Scientist: The target is osmotically inducible protein C. Where does the binder sit on it?

Colleague: Along a helix near the target's N-terminus, and on neighbouring loops and strands. The structures and effects on binding are a model's predictions, plausible but unmeasured.

Scientist: The target sequence is MATVNGIDVNNLNGMIEAVKQNPTLAQATFHSHTAWKRGFQSEAAIGDYVQAGATVPRGRSFRLTGDHPEGLLGQNTAPAAVETLIAAAGACIAGGWATFGAAMGIPVEALEIDLEGDVDLQGFMGLGKNVRPGLQRIRGTIYVKSPASDEQLQSLKDTAEKRSPVVDSLRVPVQTVWKRKS

The starting minibinder, our first parent sequence, is SKESFREFIRRNVPPEEAEALQRFLDSVLAQSPRLAEAYEKAEAAEGAEVKDAVAAFLLYYSQAMQRQADSMSEEESRLNGRMNEMIKLYMKAQ

Here is the predicted structure of the unmutated complex.
């Protein structure tokens, strides 16, 4: 019974105990390099990250692309950035269900998450009076198959959402500087 | 002067289990240069640095085992559980 929800409980507990002893092991920095291509099209590369003050080589690079649907002046070659944001929230919540479920001994046999985000595009366009450009809310439904009680599943849901780095990051400011390219 | 992790295993489990754990450790270290490096650093550490060095070894060990989780036999999974516990106990004993 070492594996719950695809997570080895011994490995999970080992990582937790290591960080309890040495909290600097939990310090991590993730990177993304995004290149604009044309119009609404972009390509992001994600590779190595930093943990505990050292670069962790992954041996591979991941690519994410962005675009818009034609109705929003894109070429429909990739999701809109706001759709990728919602998908990242879904992925992070799903990982929380698996991981906290493993820590709590709550098996998850199937999990699907539908999320919706509402936006008024006037904000992006600079139109309207006092229209925020961002998502007004993100809401949805989690469909779960589990032998656990409703009370256990509610507790797991609350934990997974409360402890989600992605969900919590939705209120973090983005700060940049610009430099001229040669 | 510090008790090595392998000595700690021999002191804390029956001899046959200790031999199985040591062979398992050898196999895991052979597969992961980063883990082997963390292990050597933990063995070389002294004084106040030992607990933190063993903590780093425990983290890298747990990560290495997670990469293999889907391919481990029942016996390997059992040995992983015992090994994880031994590293944790060794860390706390420092």
């Amino acid at each position: 019974m070492a594996t719950v929800n695809g997570i080895d409980v011994n490995n999970l507990n080992g990582m937790i105990e290591a960080v309890k002893q040495n909290p600097t092991l939990a310090q991590a920095t993730f990177h993304s390099h995004t290149a604009w291509k044309r119009g609404f099209q972009s390509e992001a590369a994600i590779g190595d990250y930093v943990q505990a003050g050292a670069t962790v080589p992954r041996g591979r690079s991941f690519r994410l692309t962005g675009d818009h649907p034609e109705g929003l002046l894109g070429q429909n070659t990739a999701p809109a950035a706001v759709e990728t944001l919602i998908a990242a929230a879904g992925a992070c919540i799903a990982g929380g269900w698996a991981t906290f479920g493993a820590a709590m001994g709550i098996p998850v046999e199937a999990l699907e998450i539908d999320l919706e985000g509402d936006v008024d595009l006037q904000g992006f366009m600079g139109l309207g009076k006092n229209v925020r450009p961002g998502l007004q809310r993100i809401r949805g439904t989690i469909y779960v198959k589990s032998p656990a009680s409703d009370e256990q599943l509610q507790s797991l849901k609350d934990t997974a959402e409360k402890r989600s780095p992605v969900v919590d990051s939705l209120r973090v400011p983005v700060q940049t500087v610009w430099k001229r390219k040669s | 002067s510090k008790e090595s992790f392998r000595e700690f295993i021999r002191r804390n489990v029956p001899p046959e289990e200790a031999e199985a754990l040591q062979r398992f450790l050898d196999s895991v270290l052979a597969q992961s240069p980063r883990l082997a490096e963390a292990y050597e650093k933990a063995e070389a550490a002294e004084g106040a640095e030992v607990k933190d060095a063993v903590a780093a070894f425990l983290l890298y060990y747990s990560q290495a085992m997670q990469r293999q989780a889907d391919s481990m036999s029942e016996e390997e999974s059992r040995l992983n559980g015992r090994m994880n516990e031994m590293i944790k106990l060794y860390m706390k004993a420092q």

The first mutant is S77Y+M91Q, both in binder helix 5. S77 grazes target A2, and M91 rests on target E17 and Q21. What happens?

Colleague: The modelled interface deteriorates, so the parent sequence stays. Y77 reaches target M1, while Q91 keeps Q21 but loses E17. A polar amide may pack less well than methionine, though either edit could be responsible.

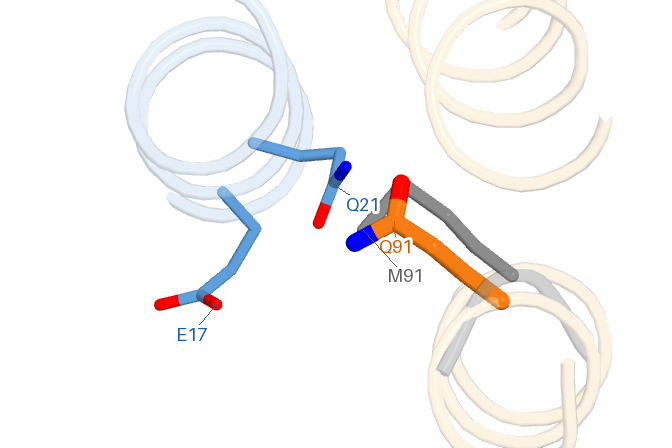
Binder edit M91Q beside target E17 and Q21, with the old side chain gray, the new one orange and target residues blue. Dashes in these pictures mark polar contacts in a single prediction; only those that persist from model to model count as bonds in the text.

Scientist: What about A55I+S62Q, in binder helix 4? A55 lies against target A18 and Q21, and S62 against target N11.

Colleague: The modelled interface deteriorates sharply, and no reliable pose emerges. Both edits enlarge small residues facing the target helix, so crowding is a possible cause.

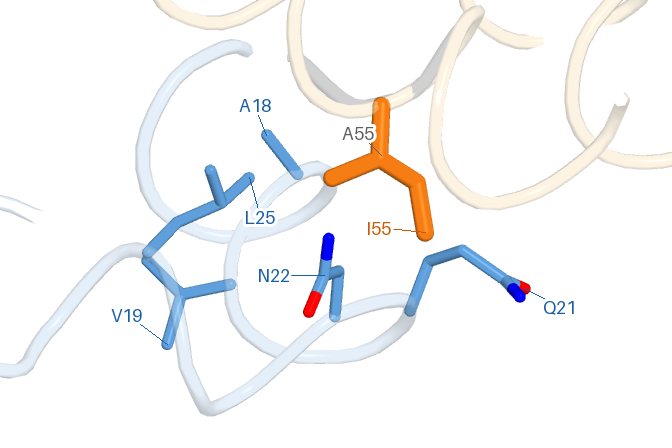
A55I, laid onto the parent sequence's pose, with target A18, V19, Q21, N22 and L25.

Scientist: And L59F+M72R? L59, in helix 4, touches target M15 and L25, while M72, in a loop, only brushes target D8.

Colleague: The modelled interface improves, and this mutant becomes the parent sequence. F59 adds target V19 and Q51 to leucine's contacts, and R72 forms a salt bridge with D8 and a hydrogen bond to target N11. The ring probably covers a mostly hydrophobic patch more fully while the positive charge complements D8, but their contributions can't be separated.

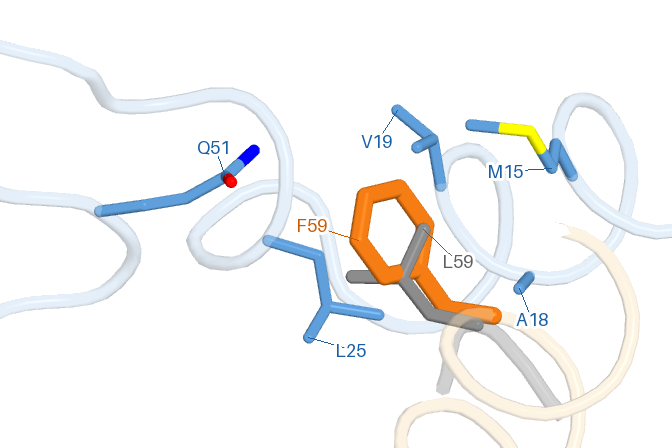
L59F with target M15, A18, V19, L25 and Q51.

Scientist: Take F59R+Q63M. F59 covers that patch, and Q63, a helical turn away, skims target M15 and Q51.

Colleague: Here the modelled interface deteriorates severely, leaving no trustworthy pose. Burying arginine's charge among hydrophobic side chains is probably costly, although Q63M may contribute.

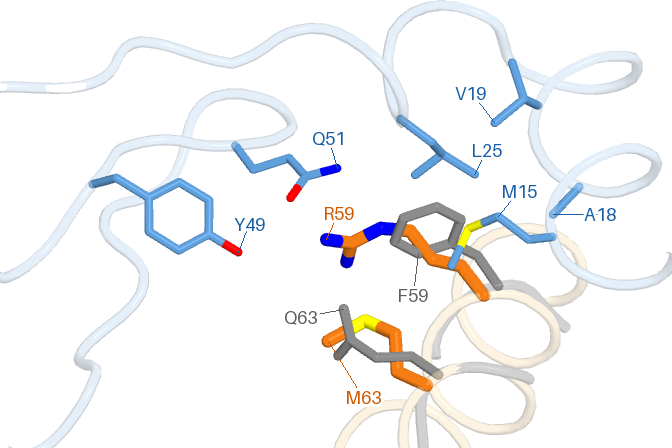
F59R+Q63M with target M15, A18, V19, L25, Y49 and Q51.

Scientist: What does N84H do? N84, in helix 5, leans on target N10 and hydrogen-bonds to its backbone.

Colleague: It improves the modelled interface and joins the parent sequence. H84 keeps both interactions and also lies against target N11. Nearby, binder M65 and Q66 gain hydrogen bonds to N11, while R72 loses its own. Histidine seems to suit this polar spot by offering a flat packing surface while still hydrogen-bonding.

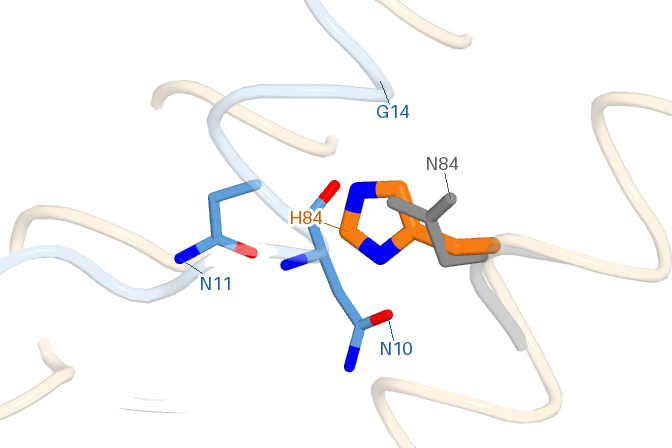
N84H with target N10, N11 and G14.

Scientist: And M91Q alone? In this parent sequence, M91 rests only on target Q21.

Colleague: The modelled interface deteriorates, so methionine stays. Q91 hardly reaches Q21, and binder H84 slips off target N11. This suggests that nonpolar packing at position 91 helps seat helix 5.

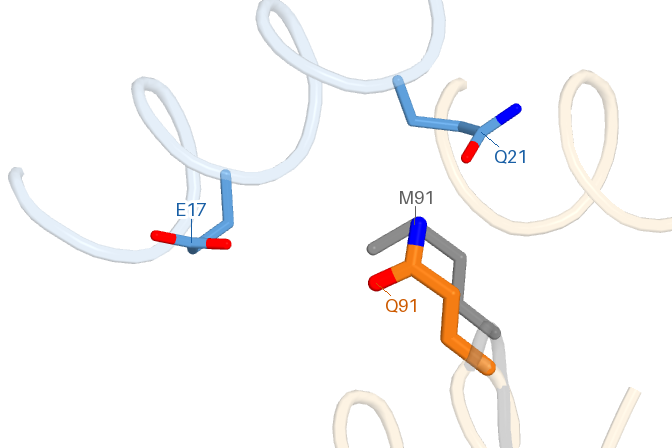
M91Q with target E17 and Q21.

Scientist: Consider A55Y+H84N. A55 sits against target A18 and Q21, and H84 against target N10 and N11, bonded to the N10 backbone.

Colleague: That mutant's modelled interface deteriorates greatly. Y55 extends to target E17, but binder D52 loses target N22 and binder L58 loses A18, as though the ring wedges the helices apart. N84 retains only packing on N10. Since the reversal undoes an earlier gain, tyrosine needn't explain the whole loss.

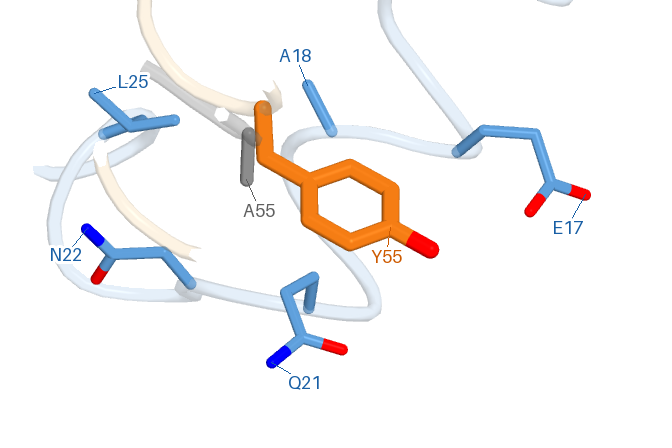
A55Y with target E17, A18, Q21, N22 and L25.

Scientist: How about M65S+M91L? The backbone of M65, in helix 4, hydrogen-bonds to target N11, and M91 touches target Q21.

Colleague: The modelled interface is essentially unchanged, and the parent sequence stands. S65 also bonds to N11, and L91 stays on Q21. Leucine may supply the nonpolar contact that glutamine doesn't, though the edits could offset each other.

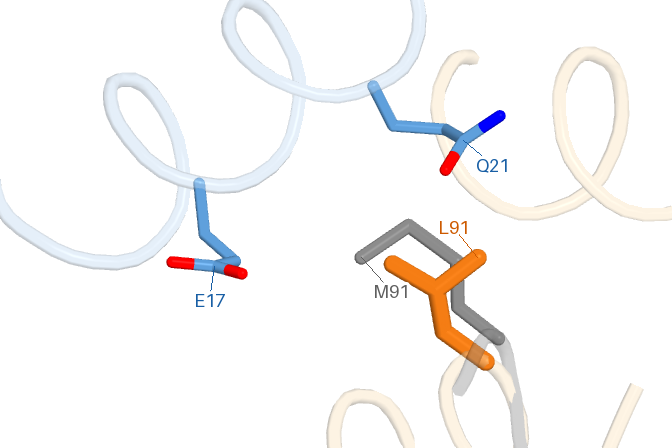
M91L with target E17 and Q21.

Scientist: What of A56Y+H84W? A56, in helix 4, lightly touches target N22 and L25, while H84 holds target N10 and N11.

Colleague: There is a large deterioration in the modelled interface. Y56 lies on L25, and W84 bonds to N10 and spreads over target N13 and G14, but leaves N11. Binder D52 loses N22, and binder A55 loses target A18. Either bulky ring might disturb the fit despite making new contacts.

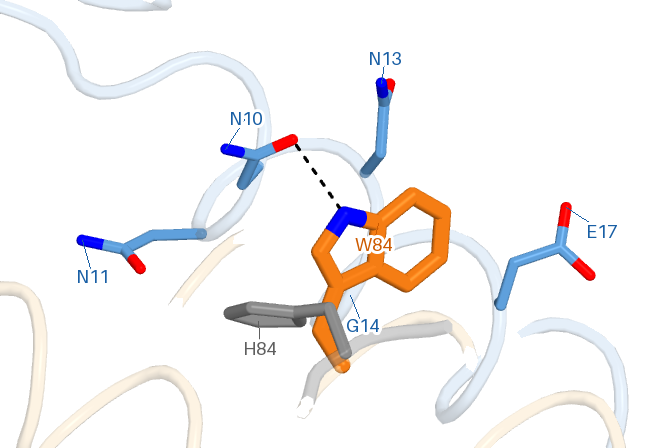
H84W with target N10, N11, N13, G14 and E17.

Scientist: And A55N by itself, where alanine meets target A18 and Q21?

Colleague: The modelled interface deteriorates. N55 keeps those contacts and adds a hydrogen bond to the A18 backbone, but binder K51 loses Q21, and binder D52 loses its hydrogen bonds to Q21 and target N22. Even modest growth here seems to displace the neighbours, which fits the isoleucine and tyrosine mutants too.

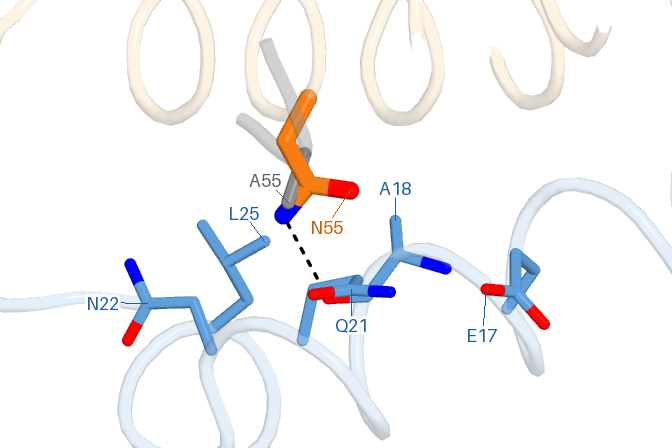
A55N with target E17, A18, Q21, N22 and L25.

Scientist: Take F59Y+R72K. F59 contacts target M15, A18, V19, L25 and Q51, and R72 pairs with target D8.

Colleague: The modelled interface holds about level, so neither edit is adopted. Y59 covers the same patch and adds a hydrogen bond to Q51, while K72 preserves the salt bridge. An aromatic ring and a positive charge appear to be what count, and the added bond brings no evident gain.

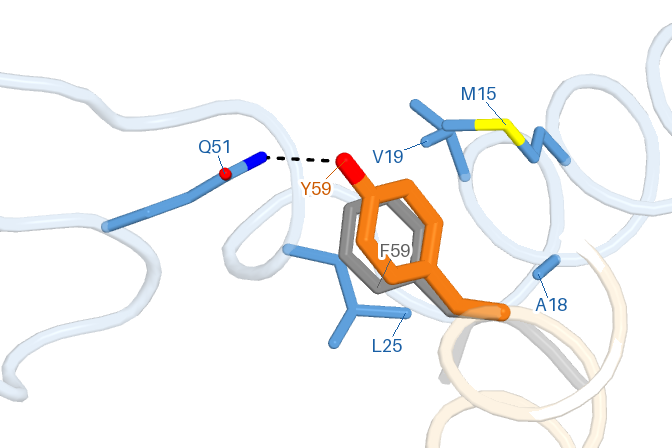
F59Y with target M15, A18, V19, L25 and Q51.

Scientist: What happens with L58F+H84Q? L58, in helix 4, lies over target G14 and A18. H84 touches target N10 and N11 and bonds to the N10 backbone.

Colleague: The modelled interface deteriorates markedly. F58 touches the same residues as leucine did. Q84 rests on N10 and bonds to N11, but lacks the backbone bond. That loss, or a ring too bulky for the surface at G14, could be the cause.

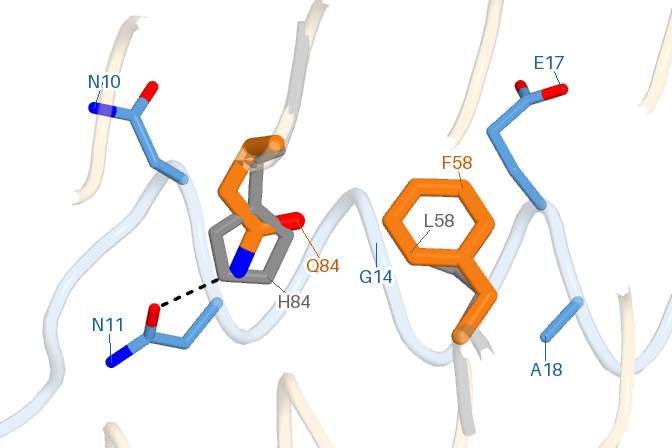
L58F+H84Q with target N10, N11, G14, E17 and A18.

Scientist: And S32D? S32 is in a binder loop with no lasting target contact.

Colleague: It makes little difference to the modelled interface and isn't kept. D32 makes no lasting contact either, so its charge presumably has little to act on.

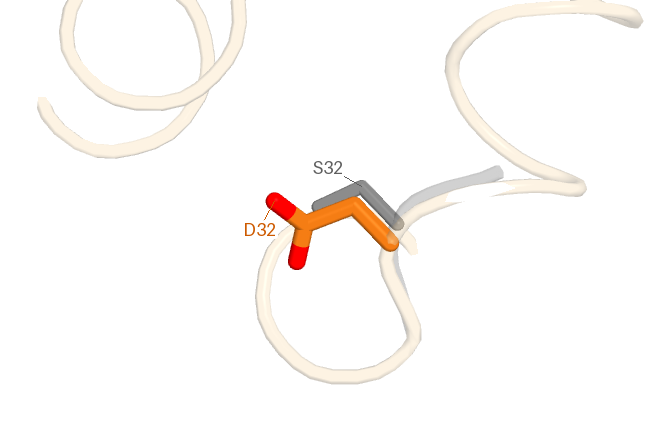
S32D, with no target residue near enough to draw.

Scientist: How does K51H+H84L fare? K51, in helix 4, leans on target Q21, and H84 makes its usual contacts with target N10 and N11.

Colleague: The modelled interface deteriorates a great deal. H51 still touches Q21, and L84 still touches N10 and N11, but leucine's side chain can't hydrogen-bond. The bond to the N10 backbone goes, and binder Q66 loses N11. Packing alone seems insufficient at position 84, though K51H may share the blame.

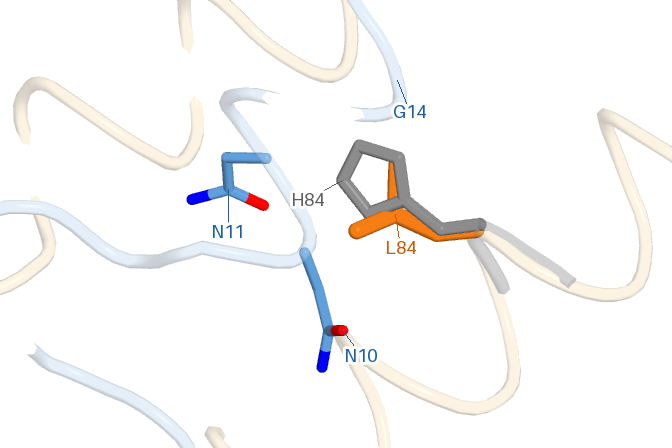
H84L with target N10, N11 and G14.

Scientist: Consider L58K+F59L. L58 covers target G14 and A18, and F59 spans the patch from target M15 to Q51.

Colleague: Its modelled interface deteriorates steeply. K58 keeps leucine's contacts and gains a salt bridge with target E17, but L59 reaches only M15 and target L25. Binder Q66 and H84 also stop packing against target N11. The new charge pair apparently can't make up for the lost packing.

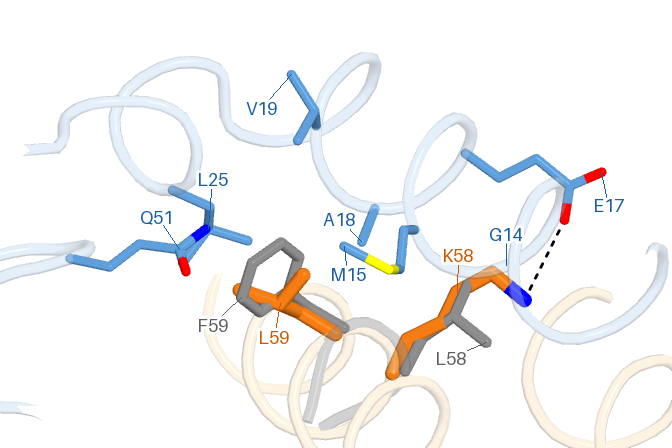
L58K+F59L with target G14, M15, E17, A18, V19, L25 and Q51.

Scientist: And A55I+F59L? A55 meets target A18 and Q21, right beside the patch under F59.

Colleague: The modelled interface deteriorates heavily. I55 keeps alanine's contacts, but binder K51 loses Q21, and binder D52 loses hydrogen bonds to Q21 and target N22, as with A55N. L59 again touches only target M15 and L25. Crowding at one position and underfilling at the other probably combine.

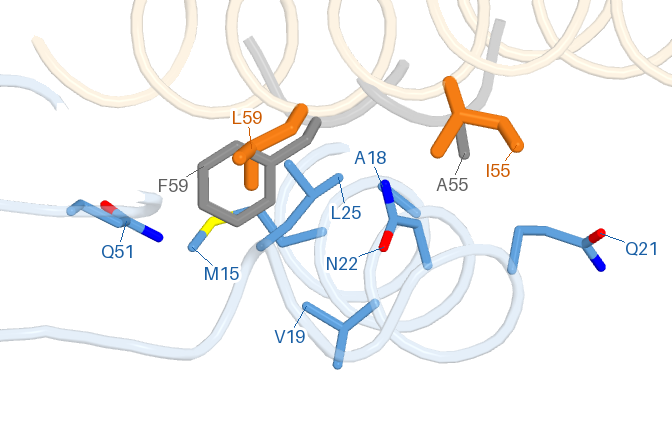
A55I+F59L with target M15, A18, V19, Q21, N22, L25 and Q51.

Scientist: What about A69V+L89K? A69 is in helix 4 and L89 in helix 5, and neither touches the target consistently.

Colleague: The modelled interface improves, making this the parent sequence. V69 just grazes target T3, G6 and D8, and K89 has no lasting contact. Binder N80 gains a hydrogen bond to D8, while binder M65 loses its bond to target N11. These small shifts don't clearly explain the gain or which edit supplies it.

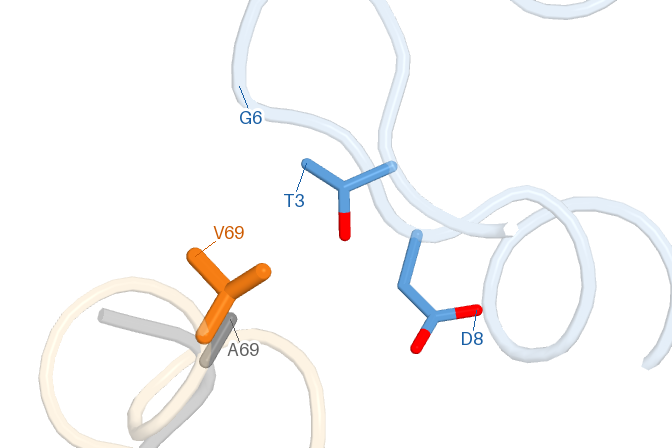
A69V with target T3, G6 and D8.

Scientist: Which design is best overall?

Colleague: That last mutant, carrying L59F+A69V+M72R+N84H+L89K. Its modelled interface is greatly improved over the start and is predicted with confidence.

Its sequence is SKESFREFIRRNVPPEEAEALQRFLDSVLAQSPRLAEAYEKAEAAEGAEVKDAVAAFLFYYSQAMQRQVDSRSEEESRLNGRMHEMIKKYMKAQ

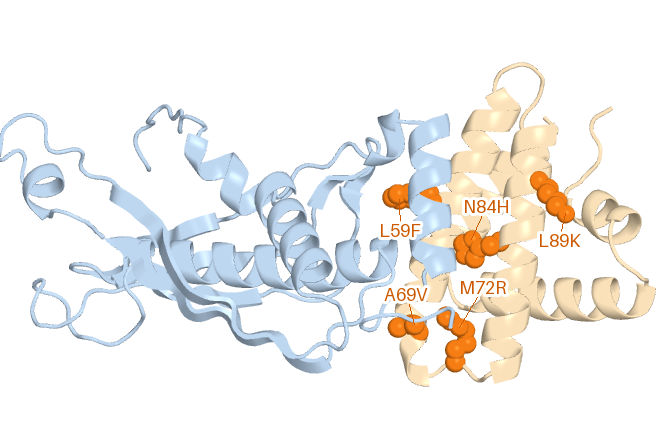
The final complex, with the target pale blue, the binder pale orange and side chains that differ from the start as orange spheres.

Scientist: So what does this target want from a binder?

Colleague: The predictions favor binder helices 4 and 5 fitting closely against the target helix. Position 59 suits an aromatic ring, phenylalanine or tyrosine, over target M15, A18, V19, L25 and Q51. Beside it, alanine at 55 and leucine at 58 are the safest choices, with binder K51 and D52 holding target Q21. Position 91 prefers a nonpolar side chain against Q21.

At the polar end, they favor histidine at binder position 84, which both packs and hydrogen-bonds at target N10 and N11. Binder Q66 and N80 add hydrogen bonds around target D8 and N11, and arginine or lysine at 72 pairs with D8. V69 and K89 are favored as a pair, for unclear reasons.

They argue against enlarging A55, putting glutamine at 91 and, on evidence mostly from paired edits, replacing H84 or putting leucine or arginine at 59. A new hydrogen bond or salt bridge is not expected to help when the surrounding contacts are lost.